Mutations in a nanobody designed against an Enterococcus DNA-packaging protein

The target is a DNA-packaging protein from Enterococcus, or possibly one domain of it. The site is a largely helical surface bordered by loops. All structures and effects described here come from computational prediction rather than measurement, and real binding may differ.

Target sequence: MLNRLEMIKQSLRIPYTDDDGLLVALDAASMEYVGNAVNSEAIGYQEDDLFVNATLLLTQYWYLNRGEAIADHIPVYVTSMIQQLRGKYA

Starting nanobody, numbered sequentially rather than by an antibody scheme: ELQLVESGGGLVQAGGSLTVSCAASGDISRIYVMGWSRQAPGKERELVAEIYRGGSTQYADTVKGRFTISRDNAKNTLYLQMNSLKPEDTAMYYCAAHTISSRGGLVEHWGQGTQVTVSG

Modelled complex:
């Protein structure tokens, strides 16, 4: 199994290590953001494929838009995944 | 609201050392990067150093080996230790924090700056 950093870098086609620290920081933030939005007290959601995919996509989104004045929202496809997770881990 | 307050600037002789500090207060839980930038008169603001949430650091080539960025999480304070200072390091030094907003947006916060002047 590829680790999260390797998966993110492959998806973004990043061949260098210069942004590894930033990617790890954004990834940790994405896992916190989605986990808190779902249910921070729930058990087992971290290994759910939906959680894994939502957080990886959110990390990629933040990375690609980090130099922009991003509106105060996340992509609809991430919001949709969060909503499904909220229903599953209520 | 996140607030950043720099301190520790001043006048120092070339070859000397100085530490600048940045106290973070308010909604600090969503910070994923903190850093220092500087702006000399008539020049563009430039990145000096960053420290990521995981502890890794990056430095501008012009300061590598001379400057050290660090963070005291208990005090929510960012430091920049500046050694072997040169007249070229003279600038207003700004603290920055990059956060994730409650709605998932990326937000950049800046302090008011602290002046560092290197003579000689």
């Amino acid at each position: 199994m590829l680790n999260r950093l390797e998966m993110i870098k492959q998806s973004l086609r990043i061949p260098y290590t210069d942004d590894d620290g930033l990617l790890v920081a954004l990834d940790a933030a994405s896992m916190e953001y989605v986990g808190n939005a779902v249910n921070s007290e729930a058990i087992g959601y971290q290994e759910d494929d939906l959680f894994v995919n939502a957080t990886l996509l959110l990390t990629q989104y933040w990375y690609l838009n980090r130099g922009e004045a991003i509106a105060d929202h996340i992509p609809v496809y991430v919001t949709s995944m969060i909503q499904q997770l909220r229903g599953k881990y209520a | 609201e996140l607030q950043l307050v720099e301190s520790g600037g001043g006048l120092v002789q070339a070859g000397g050392s100085l530490t600048v500090s940045c106290a973070a207060s308010g909604d600090i839980s969503r910070i994923y990067v903190m850093g220092w930038s500087r702006q000399a008169p008539g020049k563009e603001r430039e990145l000096v150093a960053e420290i990521y949430r995981g502890g890794s650091t990056q430095y501008a080539d012009t300061v590598k080996g001379r400057f050290t960025i660090s963070r005291d999480n208990a005090k929510n304070t960012l430091y920049l230790q500046m050694n072997s200072l040169k007249p070229e390091d003279t600038a207003m030094y700004y603290c920055a924090a990059h956060t994730i907003s409650s709605r998932g947006g990326l937000v950049e916060h800046w302090g008011q700056g602290t002046q560092v002047t290197v003579s000689g």

The target's helices present G21, L22, A25, L26, A28, A29, E32, Y33, L58, Y61 and W62. Its loops add D18, D19, R66 and I70 through I74.

In the starting binder, Y32 of CDR1 rests on target L22, A25 and L26. In CDR2, Y52 covers target G21 and L22, R53 pairs with target E32, and Q58 hydrogen-bonds to the backbone of target D18. CDR3 engages target Y33, W62, R66, I70, D72 and I74. Each round mutates the template, meaning the best design so far.

Round 1 introduces Y32I and R53W, and the binder is predicted to underperform the template by a wide margin. Binder Y32 had covered a nonpolar patch, while R53 lay across target A25 and A28 and formed a salt bridge with E32. Tryptophan cannot supply that charge, but the mutant has no reliable pose, and neither mutation can be blamed alone.

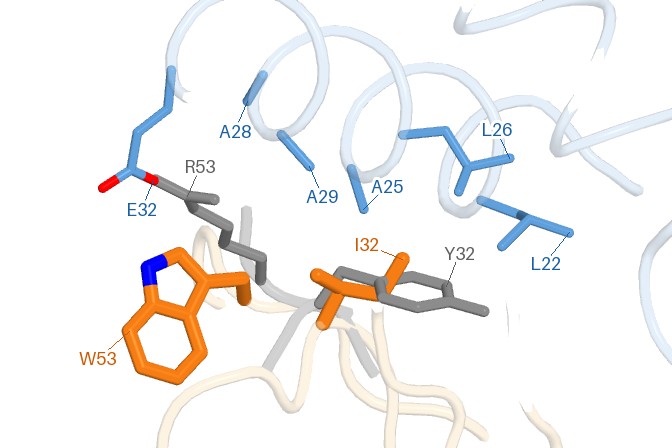
Binder Y32I and R53W near target L22, A25 and E32, with old side chains gray, new ones orange and target residues blue. Each close-up shows one of several predicted models, with close polar atoms joined by dashes; the discussion ignores those that don't recur across predictions.

In round 2, G104F with G105N in CDR3 is a large predicted loss for binding. The binder's G104 backbone had hydrogen-bonded to target Y33 and W62, while G105 only grazed target A71, D72 and H73. The mutant's placement is uncertain. Glycine permits backbone angles that other residues resist, so the loop's shape may be disturbed.

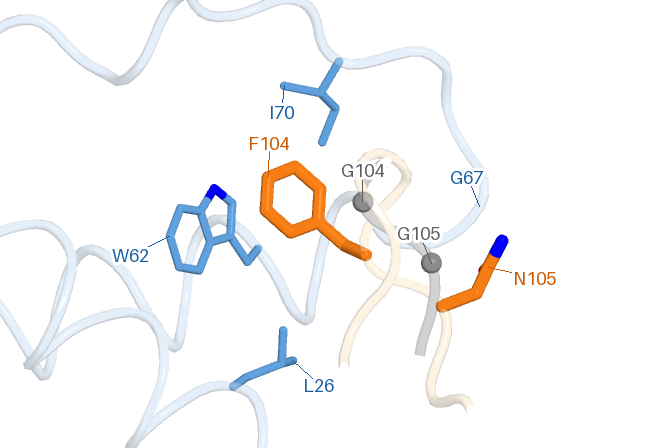
Binder G104F and G105N near target L26, W62 and I70, with the old binder overlaid on the new pose.

The round 3 pair, R53N and L106E, is computed to be strongly affinity-reducing. Asparagine removes the charge facing target E32, and glutamate replaces a CDR3 leucine that nestled against target W62, R66 and I70. No dependable complex emerges. The missing salt bridge and an acid on a largely nonpolar surface are both plausible causes.

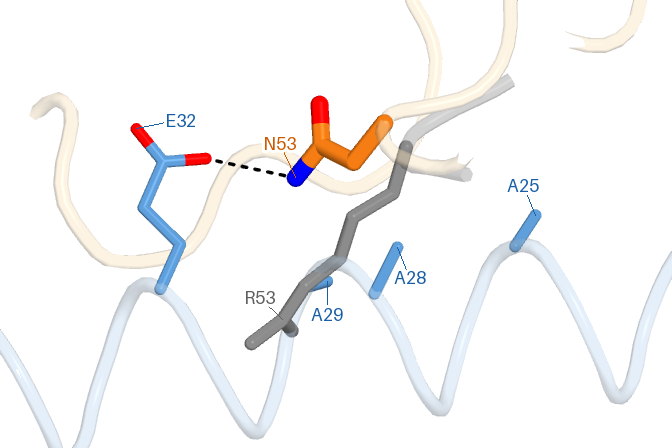
Binder R53N near target A25, A28 and E32, with the old binder overlaid on the new pose.

With Y32V in round 4, the binder is predicted to outperform the template. Tyrosine touched target L22, A25 and L26, whereas valine keeps only A25. Elsewhere, binder E50 gains a salt bridge to target R66, binder H98 packs against that arginine, and binder Q58 hydrogen-bonds to target D19. Binder S102 and R103 lose their respective bonds to target Y33 and D72. The smaller side chain may let the nanobody settle more favorably. Y32V is carried forward.

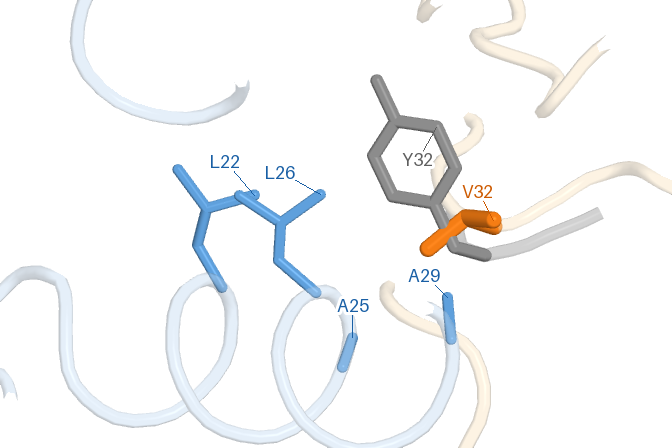
Binder Y32V beside target L22, A25, L26 and A29.

In round 5, I100L with S101H amounts to a major loss for modelled binding. In CDR3, binder I100 had leaned on target W62, and binder S101 had hydrogen-bonded to target D72. Leucine branches differently and histidine is much larger than serine, so either could spoil the fit, although the new contacts cannot be established.

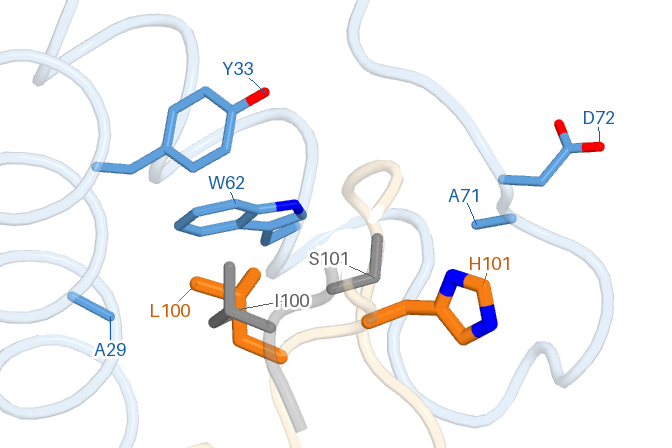
Binder I100L and S101H with target Y33, W62 and D72.

Round 6 combines S101A and G104A, which are expected to reduce affinity sharply. Alanine at binder position 101 lacks the hydroxyl for bonding to target D72. At binder position 104 it adds a methyl where the backbone bonded to target W62. Even these small changes leave no trustworthy pose, suggesting little tolerance in this stretch.

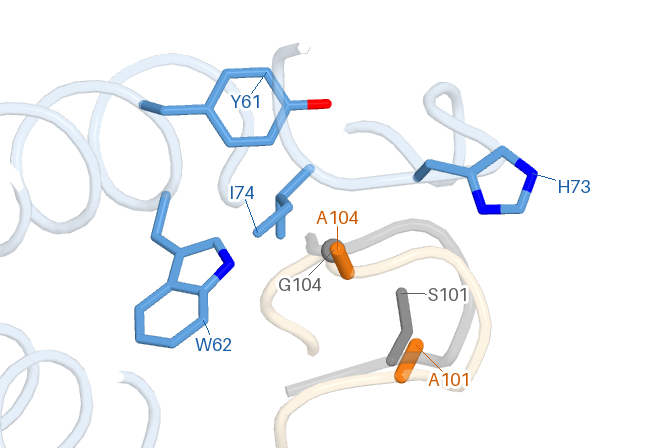
Binder S101A and G104A near target Y61, W62 and I74, with the old binder overlaid on the new pose.

Given Y52F and L106R in round 7, the binder is predicted to fall far short of the template. Phenylalanine keeps the ring that covered target G21 and L22 but drops its hydroxyl. Arginine replaces a leucine touching target L26, W62 and R66. Repulsion from target R66 is a reasonable suspect, though the pose is unresolved and the effects cannot be separated.

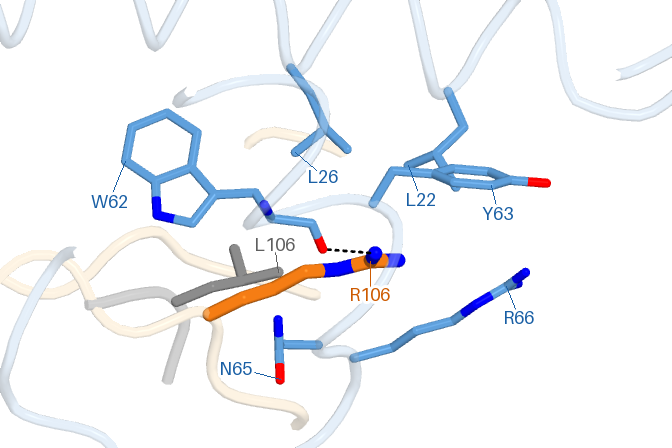
Binder L106R with target L26, W62 and R66.

In round 8, V32Y with S56Y is a predicted loss for binding. The restored tyrosine contacts target L22 and L26 in place of valine's contact with A25. In CDR2, Y56 lies against target G21 and V24, where serine only brushed G21. Despite the added packing, the binder's E50, Q58 and H98 contacts gained in round 4 disappear, consistent with their depending on a small residue at position 32.

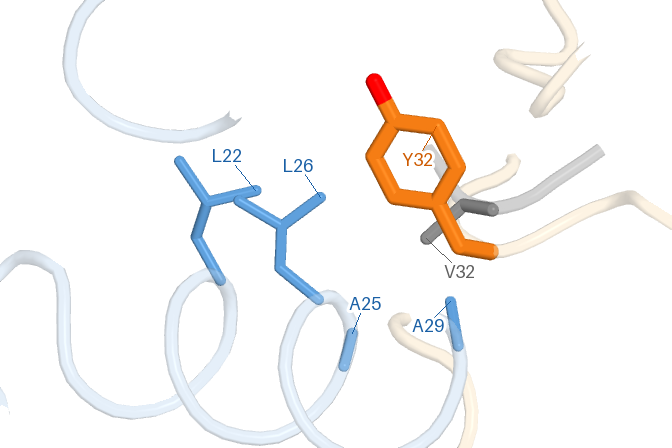
Binder V32Y beside target L22, A25, L26 and A29.

The round 9 mutations, R53Y and H98T, are modelled as strongly affinity-reducing. Tyrosine cannot reproduce the salt bridge to target E32, and threonine shortens the CDR3 side chain that met target R66. Either change could matter, but the mutant cannot be placed with confidence.

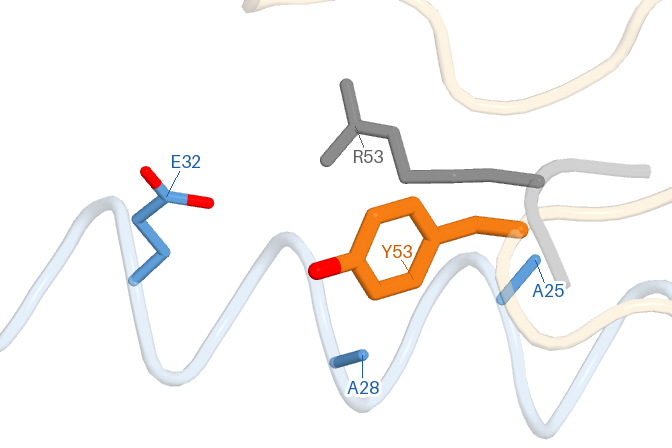
Binder R53Y with target A25, A28 and E32.

Round 10 introduces V33I and G105Q, and the binder is expected to outperform the template. Both original residues made only marginal contact. In CDR1, I33 now reaches target L22. In CDR3, Q105 packs among target Y61, I70 and I74, and hydrogen-bonds to target Y61 and the backbone of A71 and H73. Its amide can both donate and accept hydrogen bonds, which suits an exposed loop backbone. Binder I100 and S102 also gain contacts with target Y33, while binder S101 releases target D72. Both mutations enter the template, their separate contributions unresolved.

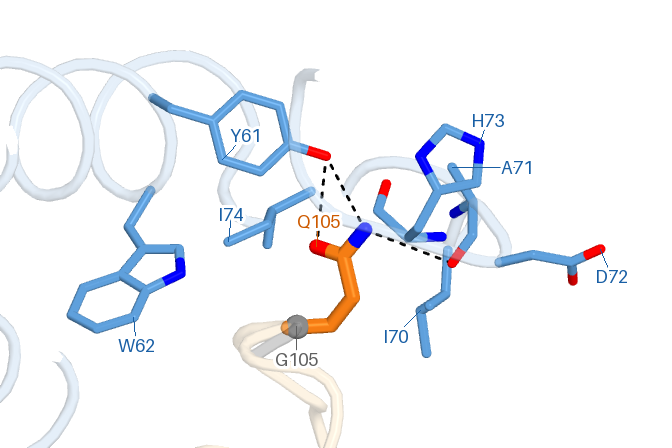
Binder G105Q among target Y61, I70, A71, H73 and I74.

In round 11, S56G with H98E is a computed gain for binding. Binder H98 had packed against and hydrogen-bonded to target R66, and glutamate keeps the packing while forming a salt bridge. Binder position 56 gives up its faint contact with target G21. Charge pairing is the likelier explanation, although the glycine may contribute. Both mutations are retained.

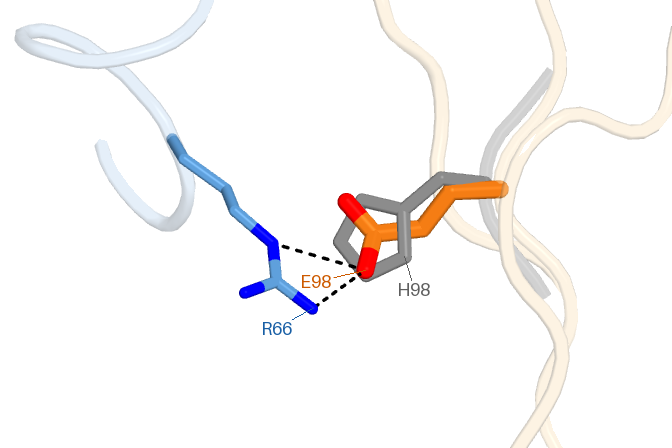
Binder H98E beside target R66.

Y52R, alone in round 12, is predicted to lower affinity greatly. The binder's tyrosine had lain over target G21 and L22, and the arginine variant finds no convincing pose. A flat ring probably suits the surface left open by the target's glycine better than a flexible, charged chain does.

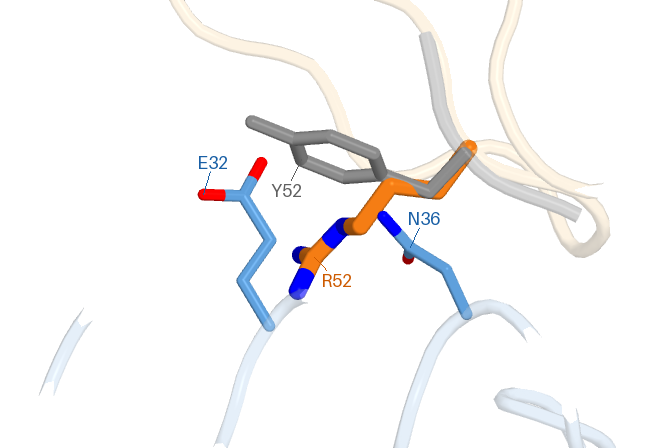
Binder Y52R near target E32 and N36, with the old binder overlaid on the new pose.

With I33R and R53D in round 13, the binder is computed to perform far below the template. Binder R33 still touches target L22 but brings positive charge close to target R66. Binder D53 loses the salt bridge to target E32 and merely skims A25. Binder V32 also leaves target A25 and A29, and binder E50 loses its bridge to target R66. Mismatched charge at either position could explain the result.

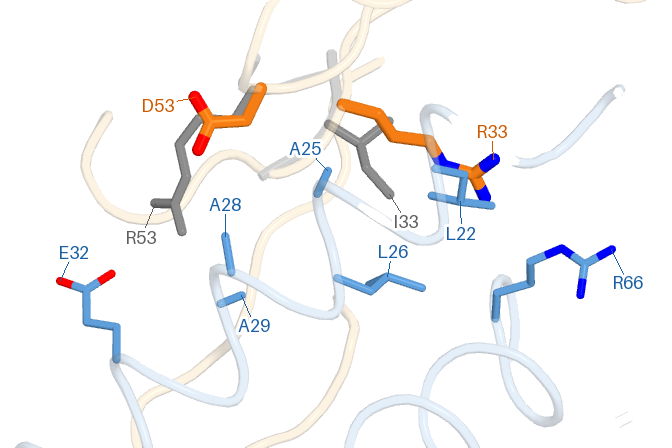
Binder I33R and R53D with target L22, A25, E32 and R66.

In round 14, I100W with G104F is a heavy predicted loss for binding. Tryptophan extends the packing at binder position 100 from target W62 to A29, E32 and Y33. Binder F104 presses against target Y33 and I74, keeping the backbone bond to W62 but not to Y33. Meanwhile, binder Q105 loses target Y61 and binder Q58 loses target D19. The added bulk appears to displace more useful interactions.

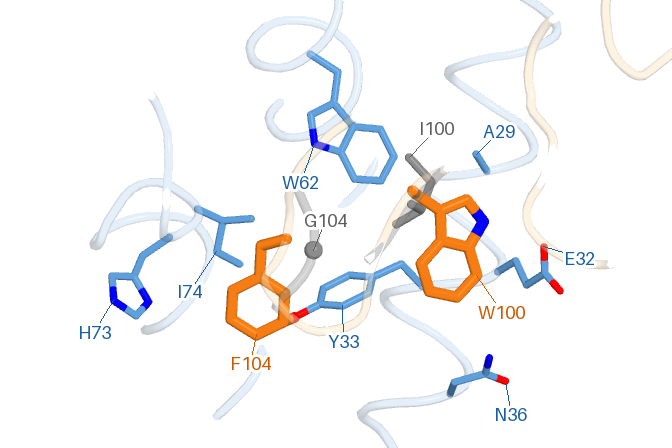
Binder I100W and G104F with target A29, Y33, W62 and I74.

R53V, the sole mutation in round 15, is computed to be severely affinity-reducing. Valine has neither the reach nor the charge to pair with target E32, and no well-defined complex results. This isolates the importance of binder R53, which earlier rounds changed only alongside other residues.

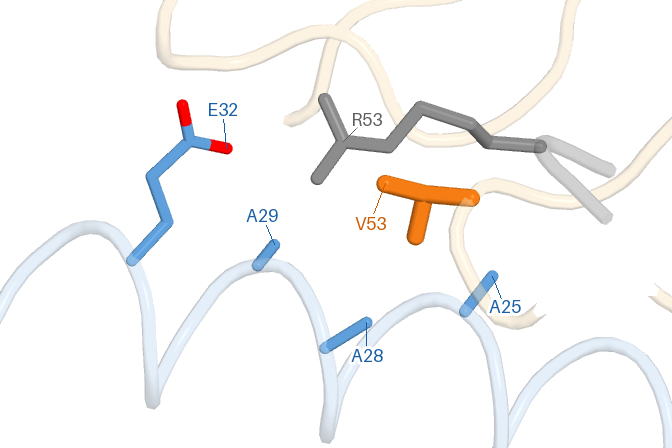
Binder R53V with target A25, A28, A29 and E32.

Carrying R53F in round 16, the binder is predicted to trail the template by far. A phenyl ring might seem suited to the target's nearby alanines, but it cannot form the salt bridge to target E32, and the pose is again uncertain. Since small and large nonpolar replacements both fare poorly, charge is probably what this position supplies.

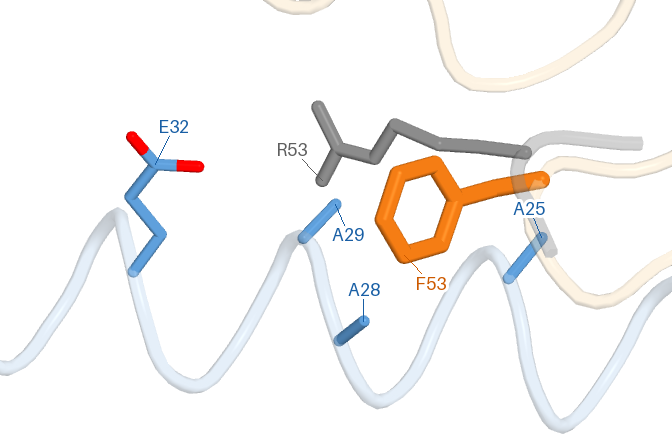
Binder R53F with target A25, A28, A29 and E32.

In round 17, Y52L with Q105M represents a large loss for expected binding. Leucine removes the ring over target G21 and L22. Methionine resembles glutamine in length but lacks the amide for bonding to target Y61, A71 and H73. With no reliable placement, the loss cannot be traced to either change.

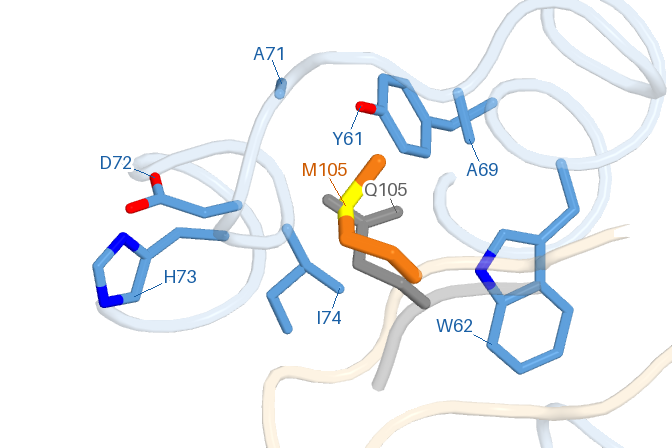
Binder Q105M with target Y61, A71, H73 and I74.

The round 18 pair, Q58S and Q105G, is modelled as affinity-reducing. Binder S58, apparently too short, loses the hydrogen bonds to target D18 and D19. Binder G105 gives up glutamine's packing and hydrogen bonds, retaining only glancing contact with target W62 and A71 through I74. The result supports a role for at least one of the glutamines, and the template is unchanged.

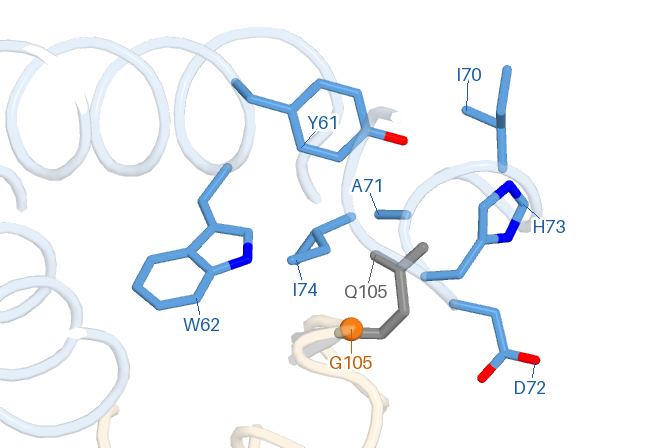
Binder Q105G with target Y61, I70, A71, H73 and I74.

The best design is the template from round 11, carrying Y32V, V33I, S56G, H98E and G105Q. It is predicted to bind far better than the starting nanobody, and its interface is modelled with confidence.

Final sequence: ELQLVESGGGLVQAGGSLTVSCAASGDISRIVIMGWSRQAPGKERELVAEIYRGGGTQYADTVKGRFTISRDNAKNTLYLQMNSLKPEDTAMYYCAAETISSRGQLVEHWGQGTQVTVSG

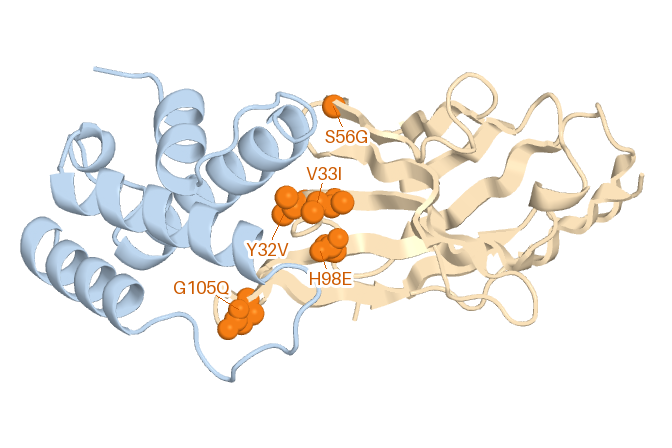
The whole final complex, with the target pale blue, the binder pale orange and side chains that differ from the start as orange spheres.

Against this target, the predictions favor complementary charges around modestly sized nonpolar residues. Binder R53 pairs with target E32, while binder E50 and E98 pair with target R66. Along the target helix from G21 to A29, the preferred binder residues are a small V32, an aliphatic I33 and an aromatic Y52. Binder I100 and L106 cover target W62, and the backbone of binder S102 and G104 bonds to target Y33, with G104 also reaching W62. Long amides suit the target's loops, with binder Q58 at target D18 and D19, and binder Q105 between target Y61 and the I70 to I74 segment. The evidence is most direct for binder positions 32, 52 and 53, which were mutated singly.

The predictions disfavor removing the charge at binder position 53, putting arginine at 52 or returning to tyrosine at 32. Paired mutations also argue against positive charge near target R66, a charged residue at binder position 106, and extra bulk at binder positions 100 and 104. Additional packing is not favored when it comes at the expense of the salt bridges and hydrogen bonds around the site.